Client: The target is an Fe-S cluster assembly protein from Enterobacterales: MKNDITKNIHYISTKHVSWNGLTLTDAAAQQILHLKNKDPNILGLKVTIKKSGCAGFTYLMDKVISLDDNILMYEHNGAKLFVPLYAMPFIDGTELDYVREGLNHMFKFNNPQAQHSCGCGESFSI

The starting design is a 94-residue minibinder: GEEEARERYIEILREAISLLEALEEIEAEEIRERLREIVEKARRLARENPAMRDEAYKLAYDLNYFLEYAKDKEEQEFYRKPTLRKLKRWLAEQ

Computed backbone of the complex, before any changes:
């Protein structure tokens, strides 16, 4: 039944979608393209969440080699960002940036739904 | 007219909000049954009223998403807050 439900969601998505979607800054897009140039098997990055012990959530990022069903794709300058449908209620509207933090560069999640971070900076609540 | 369709949309939206606010007091299958009814009300409004068609179909989409992903009480509680937040935002925009 997932395929039937996915078809219904996808059909509604193209015409009467309730998701605002995610965006990428130029810097984030360039970093994704850099990763793809180093490993041509990479299609893009996936963002999802896991439940955090602070009554919130932690962002998870993975490289995408192959596509699964029930996943949305957002694109900027040829860079692709994938989000599983199950995560969309929590991260819809997020801008993915790539910034310098101290001595390292890292992806940064600007999520308008996030109210507070736990002290780690990679966790949020809504 | 347009005002009548908007008033009906608001009524359906408030019905959904009230149901999700009372979630812990209602059994999971009864929540699902009531949501299916609300989804059908929204779809009917959309089919019959061009003025609220986009809004009504988006409401039906979100509630159907909830039905798909929130089948038991634990899942319903997991998705409750982001769903309520969006519905309340849509109500405030009216």
């Amino acid at each position: 039944m997932k395929n039937d439900i996915t078809k219904n969601i996808h059909y509604i998505s193209t015409k009467h979608v309730s998701w605002n979607g995610l965006t990428l800054t130029d810097a984030a897009a360039q970093q994704i393209l850099h990763l793809k140039n180093k490993d041509p098997n990479i299609l893009g990055l996936k963002v999802t969440i896991k439940k955090s012990g602070c009554a919130g959530f932690t962002y998870l990022m993975d490289k995408v080699i192959s596509l699964d069903d029930n996943i949305l794709m957002y694109e900027h300058n040829g860079a692709k960002l994938f989000v599983p449908l199950y995560a969309m209620p929590f991260i819809d509207g997020t801008e993915l940036d790539y910034v310098r933090e101290g001595l390292n560069h890292m992806f940064k999640f600007n999520n308008p739904q996030a109210q507070h971070s736990c002290g780690c900076g990679e966790s949020f609540s809504i | 007219g347009e005002e009548e369709a908007r008033e009906r949309y608001i009524e359906i939206l408030r019905e959904a909000i009230s149901l999700l606010e009372a979630l812990e007091e209602i059994e999971a299958e009864e929540i699902r049954e009531r949501l299916r009814e609300i989804v059908e009300k929204a779809r009917r409004l959309a089919r019959e009223n061009p003025a609220m068609r986009d809004e009504a179909y988006k409401l039906a989409y979100d509630l159907n998403y909830f039905l798909e992903y929130a089948k038991d009480k634990e899942e319903q509680e997991f998705y409750r807050k982001p769903t309520l937040r969006k519905l309340k935002r849509w109500l405030a925009e009216q």

How does it sit?

Consultant: All structures and binding effects here are computed predictions, not measurements. On binder helix 3, Y61 and Y65 lie against target W19, while D62 hydrogen-bonds to target S18. On helix 4, F78, Y79 and P82 cover a nonpolar patch formed by target F57, P89, F90 and I126.

Client: Does D62Q, at that hydrogen bond to target S18, strengthen or weaken the complex?

Consultant: It weakens the predicted complex greatly, leaving no reliable binding arrangement. Glutamine is longer and uncharged, so it may suit the serine less well.

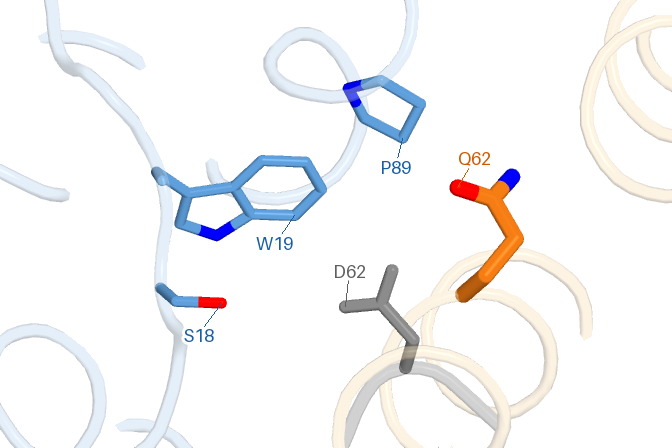
D62Q near target S18, W19 and P89, with the old side chain gray, the new one orange and target residues blue. Each close-up shows one of several predicted models, with close polar atoms joined by dashes; the text counts only contacts that most of the models share.

Client: Binder F78 rests on target F57 and F90. Does F78L leave the target bound more firmly than the starting design does?

Consultant: Yes, far more firmly in the prediction, and this mutant becomes the current lead. Leucine keeps both contacts, and binder R85 gains a hydrogen bond to target Q113. A smaller, flexible nonpolar side chain probably fits better against the two rings.

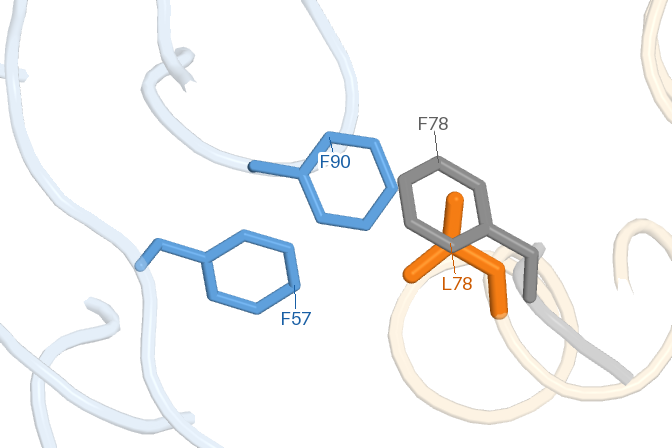
F78L beside target F57 and F90.

Client: Binder L78 touches those rings, and K81 lies against target I126, hydrogen-bonding to its backbone. How would you categorise L78V with K81R?

Consultant: Affinity-reducing, by prediction. Both positions keep their partners, and binder Y61 gains contact with target K15, so the contacts don't explain the loss. Valine may be too short, but either substitution could be responsible.

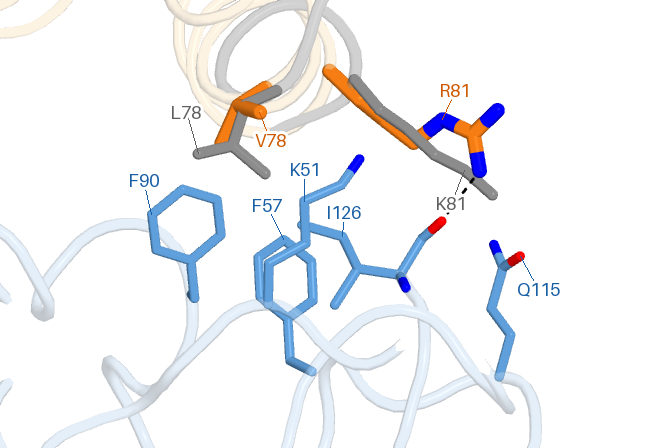
L78V and K81R with target F57, F90 and I126.

Client: Binder Y79 hydrogen-bonds to the backbone of target Y86 and touches P89 and F90. Does Y79M, with L78K at the neighbouring aromatic contact, strengthen or weaken the complex?

Consultant: It weakens the modelled complex severely, and no dependable placement emerges. Methionine lacks tyrosine's hydroxyl and lysine brings charge to a nonpolar patch; either might be costly.

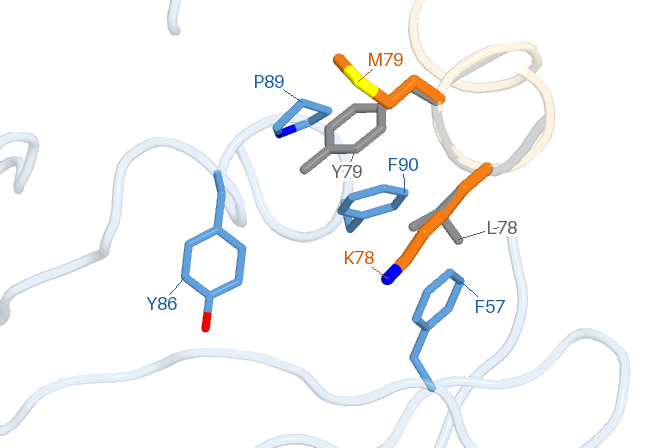
L78K and Y79M laid onto the earlier pose, near target F57, Y86, P89 and F90.

Client: Binder E74 only grazes target K51. Does E74D, with Y79W at the bond to target Y86, hold the target more firmly than the current lead?

Consultant: No, the expected hold is far weaker, with the binder's position uncertain. Tryptophan may be too bulky and lacks the hydroxyl, though E74D could contribute.

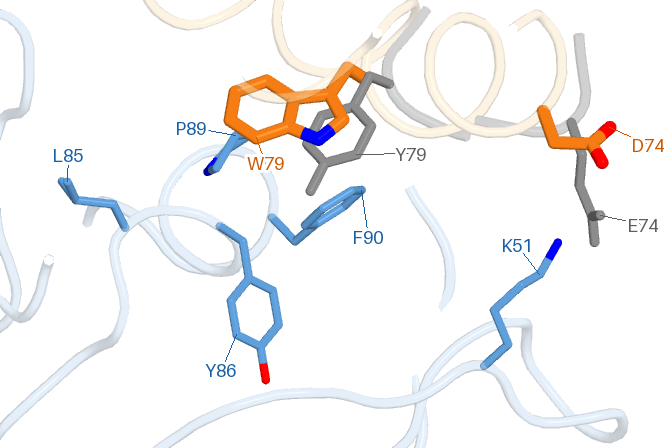
E74D and Y79W with target K51, Y86, P89 and F90.

Client: Then categorise Y79V alone, which removes the ring lying on target P89 and F90.

Consultant: Strongly affinity-reducing, as computed, with no trustworthy docking. Every replacement so far fits the idea that this site needs both tyrosine's ring and its hydrogen bond.

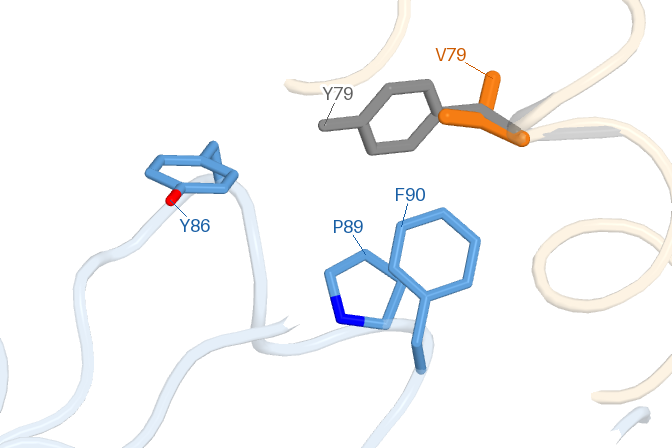
Y79V laid onto the earlier pose, beside target Y86, P89 and F90.

Client: Does L78K alone, replacing the leucine against target F57 and F90, strengthen or weaken the complex?

Consultant: It sharply weakens predicted binding, and no clear arrangement remains. This substitution is damaging even without Y79M, probably because burying a charge against those rings is costly.

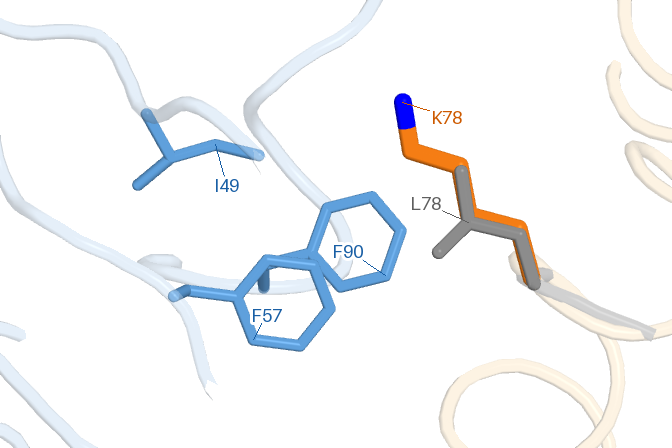
L78K laid onto the earlier pose, near target I49, F57 and F90.

Client: Binder Y61 both touches and hydrogen-bonds to target W19. I'm curious whether Y61M gives a firmer hold than the current lead.

Consultant: No, a much looser one is predicted, without a credible bound structure. Methionine's nonpolar bulk apparently cannot replace an aromatic ring bearing a hydroxyl.

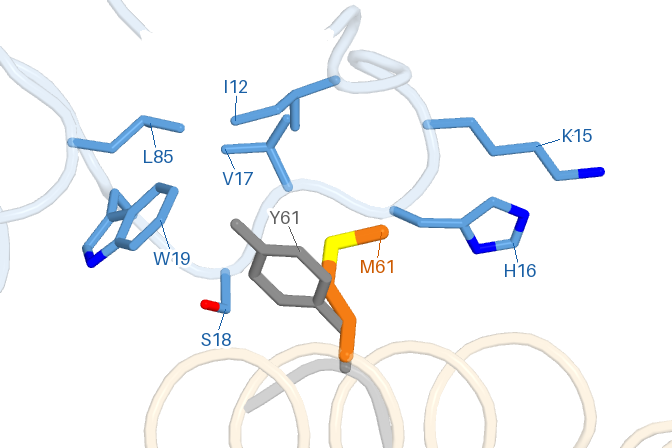
Y61M with target K15, S18, W19 and L85.

Client: Binder Y69 leans on target Y86, and binder R85 hydrogen-bonds to target Q113. How would you class Y69W with R85Q?

Consultant: As heavily affinity-reducing in the prediction, with the interface unresolved. The larger ring may crowd target Y86, or glutamine may lack arginine's reach; the effects can't be separated.

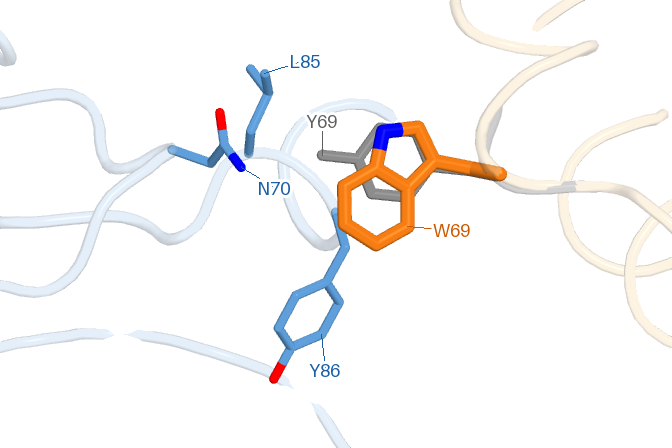
Y69W laid onto the earlier pose, near target N70, L85 and Y86.

Client: Binder W90 sits against target S18. Does W90Y strengthen or weaken the complex?

Consultant: It strengthens the predicted complex and joins F78L in the current lead. Tyrosine only brushes target S18, so the contacts don't explain the gain. Perhaps a smaller ring is easier to accommodate there.

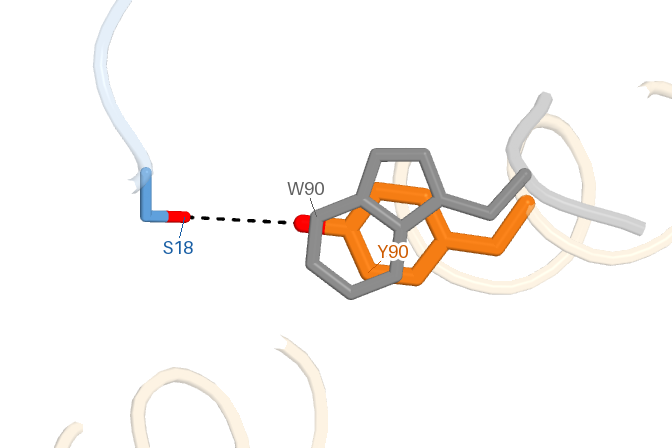
W90Y beside target S18.

Client: Binder P82 nestles among target P89, F90 and I126, and binder R85 now rests on I126. Does P82V with R85D bind more firmly than the current lead?

Consultant: No, far less firmly by prediction, with no settled placement. Valine may disturb the close fit, while aspartate may be repelled by the target's terminal carboxylate at I126.

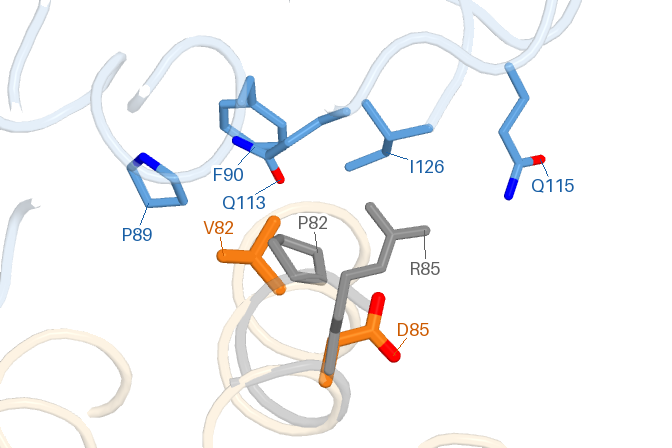
P82V and R85D laid onto the earlier pose, with target P89, F90, Q113 and I126.

Client: Binder E68 has no lasting target contact. Which category fits E68K?

Consultant: Affinity-neutral, as modelled, so it isn't kept. Lysine hydrogen-bonds to target N70, but such a bond may gain little over bonding to water.

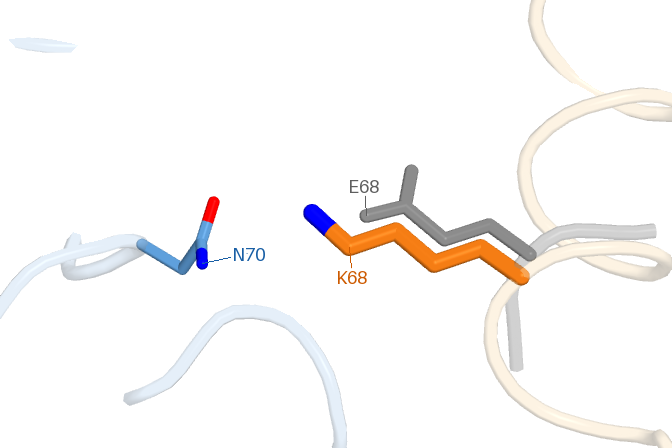
E68K beside target N70.

Client: Binder Y61 now touches target S18 as well as bonding to W19, and binder K81 still holds target I126. Does Y61T with K81E strengthen or weaken the complex?

Consultant: It weakens computed binding greatly, leaving the arrangement in doubt. Losing the ring could suffice, as Y61M suggests, though glutamate near the target's terminal carboxylate may also hurt.

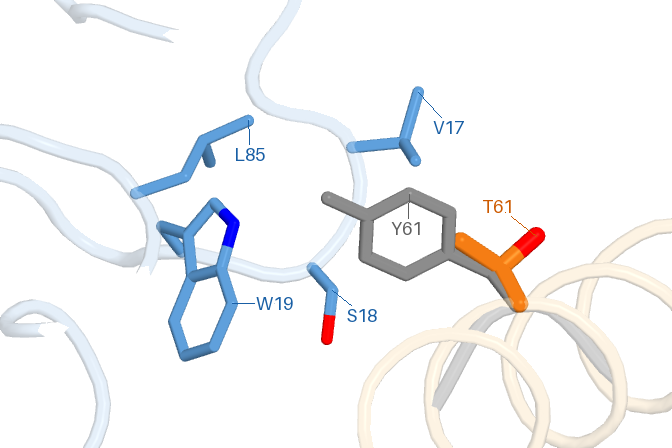
Y61T laid onto the earlier pose, near target V17, S18, W19 and L85.

Client: Does P82V alone, amid target P89, F90 and I126, give a firmer hold than the current lead?

Consultant: No, a far weaker one is expected, with no convincing docking even without R85D. Proline's compact ring, or the shape it gives the helix, probably matters here.

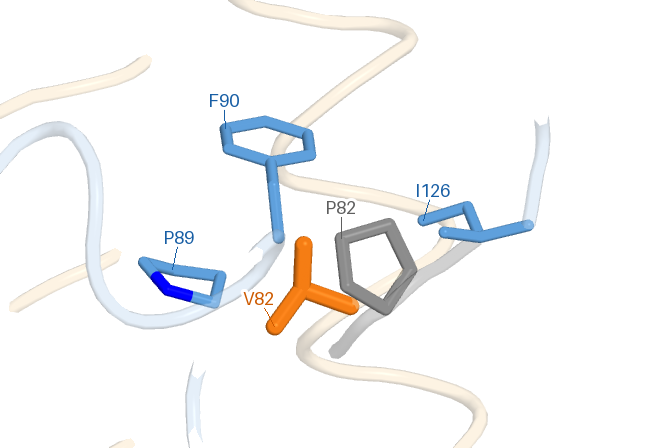
P82V laid onto the earlier pose, among target P89, F90 and I126.

Client: Binder K86 hydrogen-bonds to the side chain and backbone of target S18 and touches W19; binder R85 meets target I126. Categorise R85A with K86H.

Consultant: Predicted to be strongly affinity-reducing, without a reliable bound structure. Histidine may not reach the serine, and alanine offers little to target I126, but neither substitution is isolated.

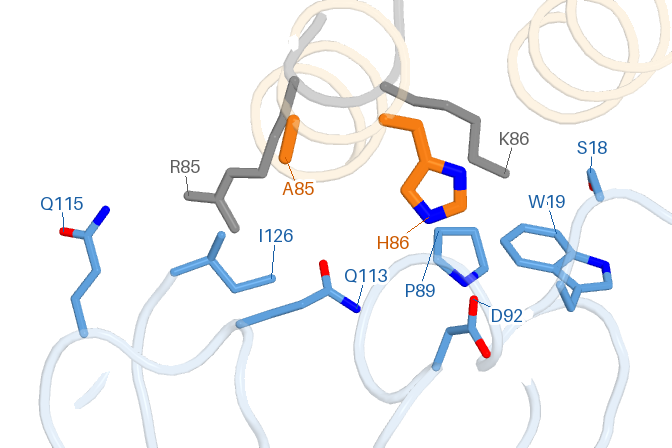
R85A and K86H with target S18, W19, Q113 and I126.

Client: Binder E77 has no regular partner on the target. Does E77L strengthen or weaken the complex?

Consultant: It does neither in the prediction, so the current lead stands. Leucine also finds no consistent partner, which probably explains the indifference.

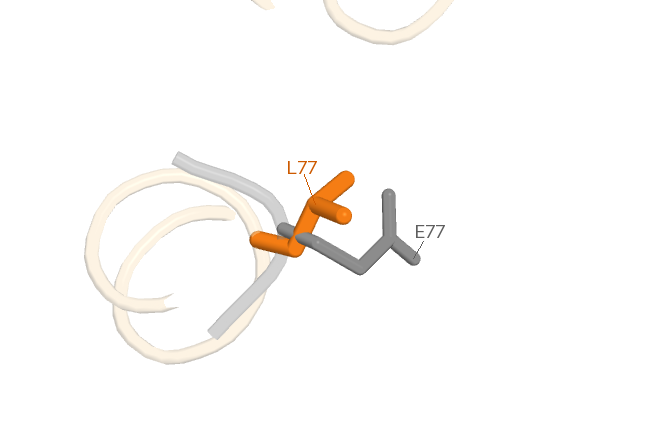
E77L, with no target residue close enough to draw.

Client: Binder R43, on helix 2, makes no persistent target contact. Binder Y65 touches target W19, L85 and P89 and hydrogen-bonds to the backbones of L85 and Y86. Does R43E with Y65V bind more firmly than the current lead?

Consultant: Yes, more firmly as modelled, and both are kept. Valine retains contact with target W19 and L85 but gives up P89 and the backbone bonds. Meanwhile, target Y11 gains hydrogen bonds from binder E43 and N64 and a contact with A60. The smaller residue may let the binder settle toward Y11, or glutamate may draw it there; neither earns the credit alone.

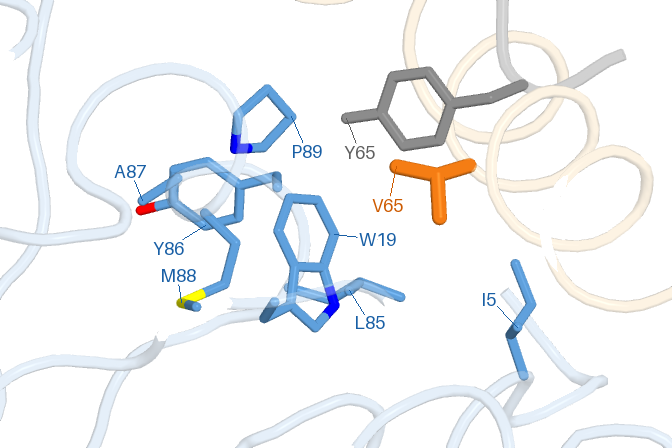
Y65V near target W19, L85, Y86 and P89.

Client: Which design is best overall?

Consultant: The one carrying R43E, Y65V, F78L and W90Y, with a confidently modelled interface and far better predicted binding than the start: GEEEARERYIEILREAISLLEALEEIEAEEIRERLREIVEKAERLARENPAMRDEAYKLAYDLNVFLEYAKDKEEQELYRKPTLRKLKRYLAEQ

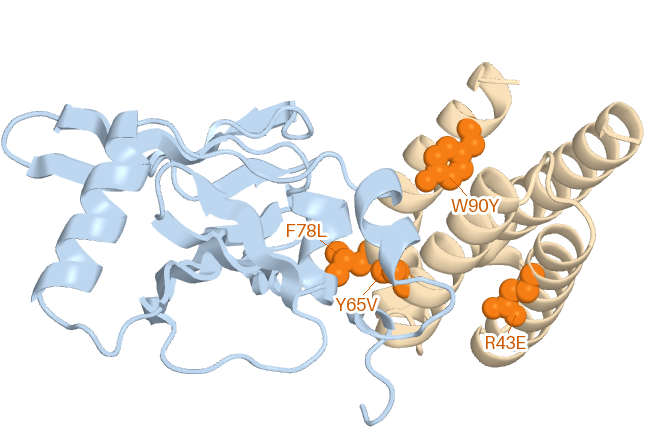
The whole final complex, with the target pale blue, the binder pale orange and side chains that differ from the start as orange spheres.

Client: What does this target want from a binder?

Consultant: The predictions favor a close nonpolar fit over target F57, P89, F90 and I126. That means leucine at binder position 78, ahead of phenylalanine or valine, proline at 82, and tyrosine at 79, which also bonds to the target backbone. Around target S18 and W19, they favor binder Y61's ring and hydroxyl and D62's short acidic side chain.

From paired substitutions, and so less certainly, they favor keeping binder Y69 and the long, basic K81, R85 and K86, and combining E43 with V65, which brings target Y11 into the interface. At binder position 90, they prefer tyrosine to tryptophan.

They argue against putting lysine at 78, removing the tyrosines at 61 or 79, or disturbing D62 or P82. Nor do they reward hydrogen bonds for their own sake: the bond added by E68K brings no predicted gain, while the best design does without those of Y65.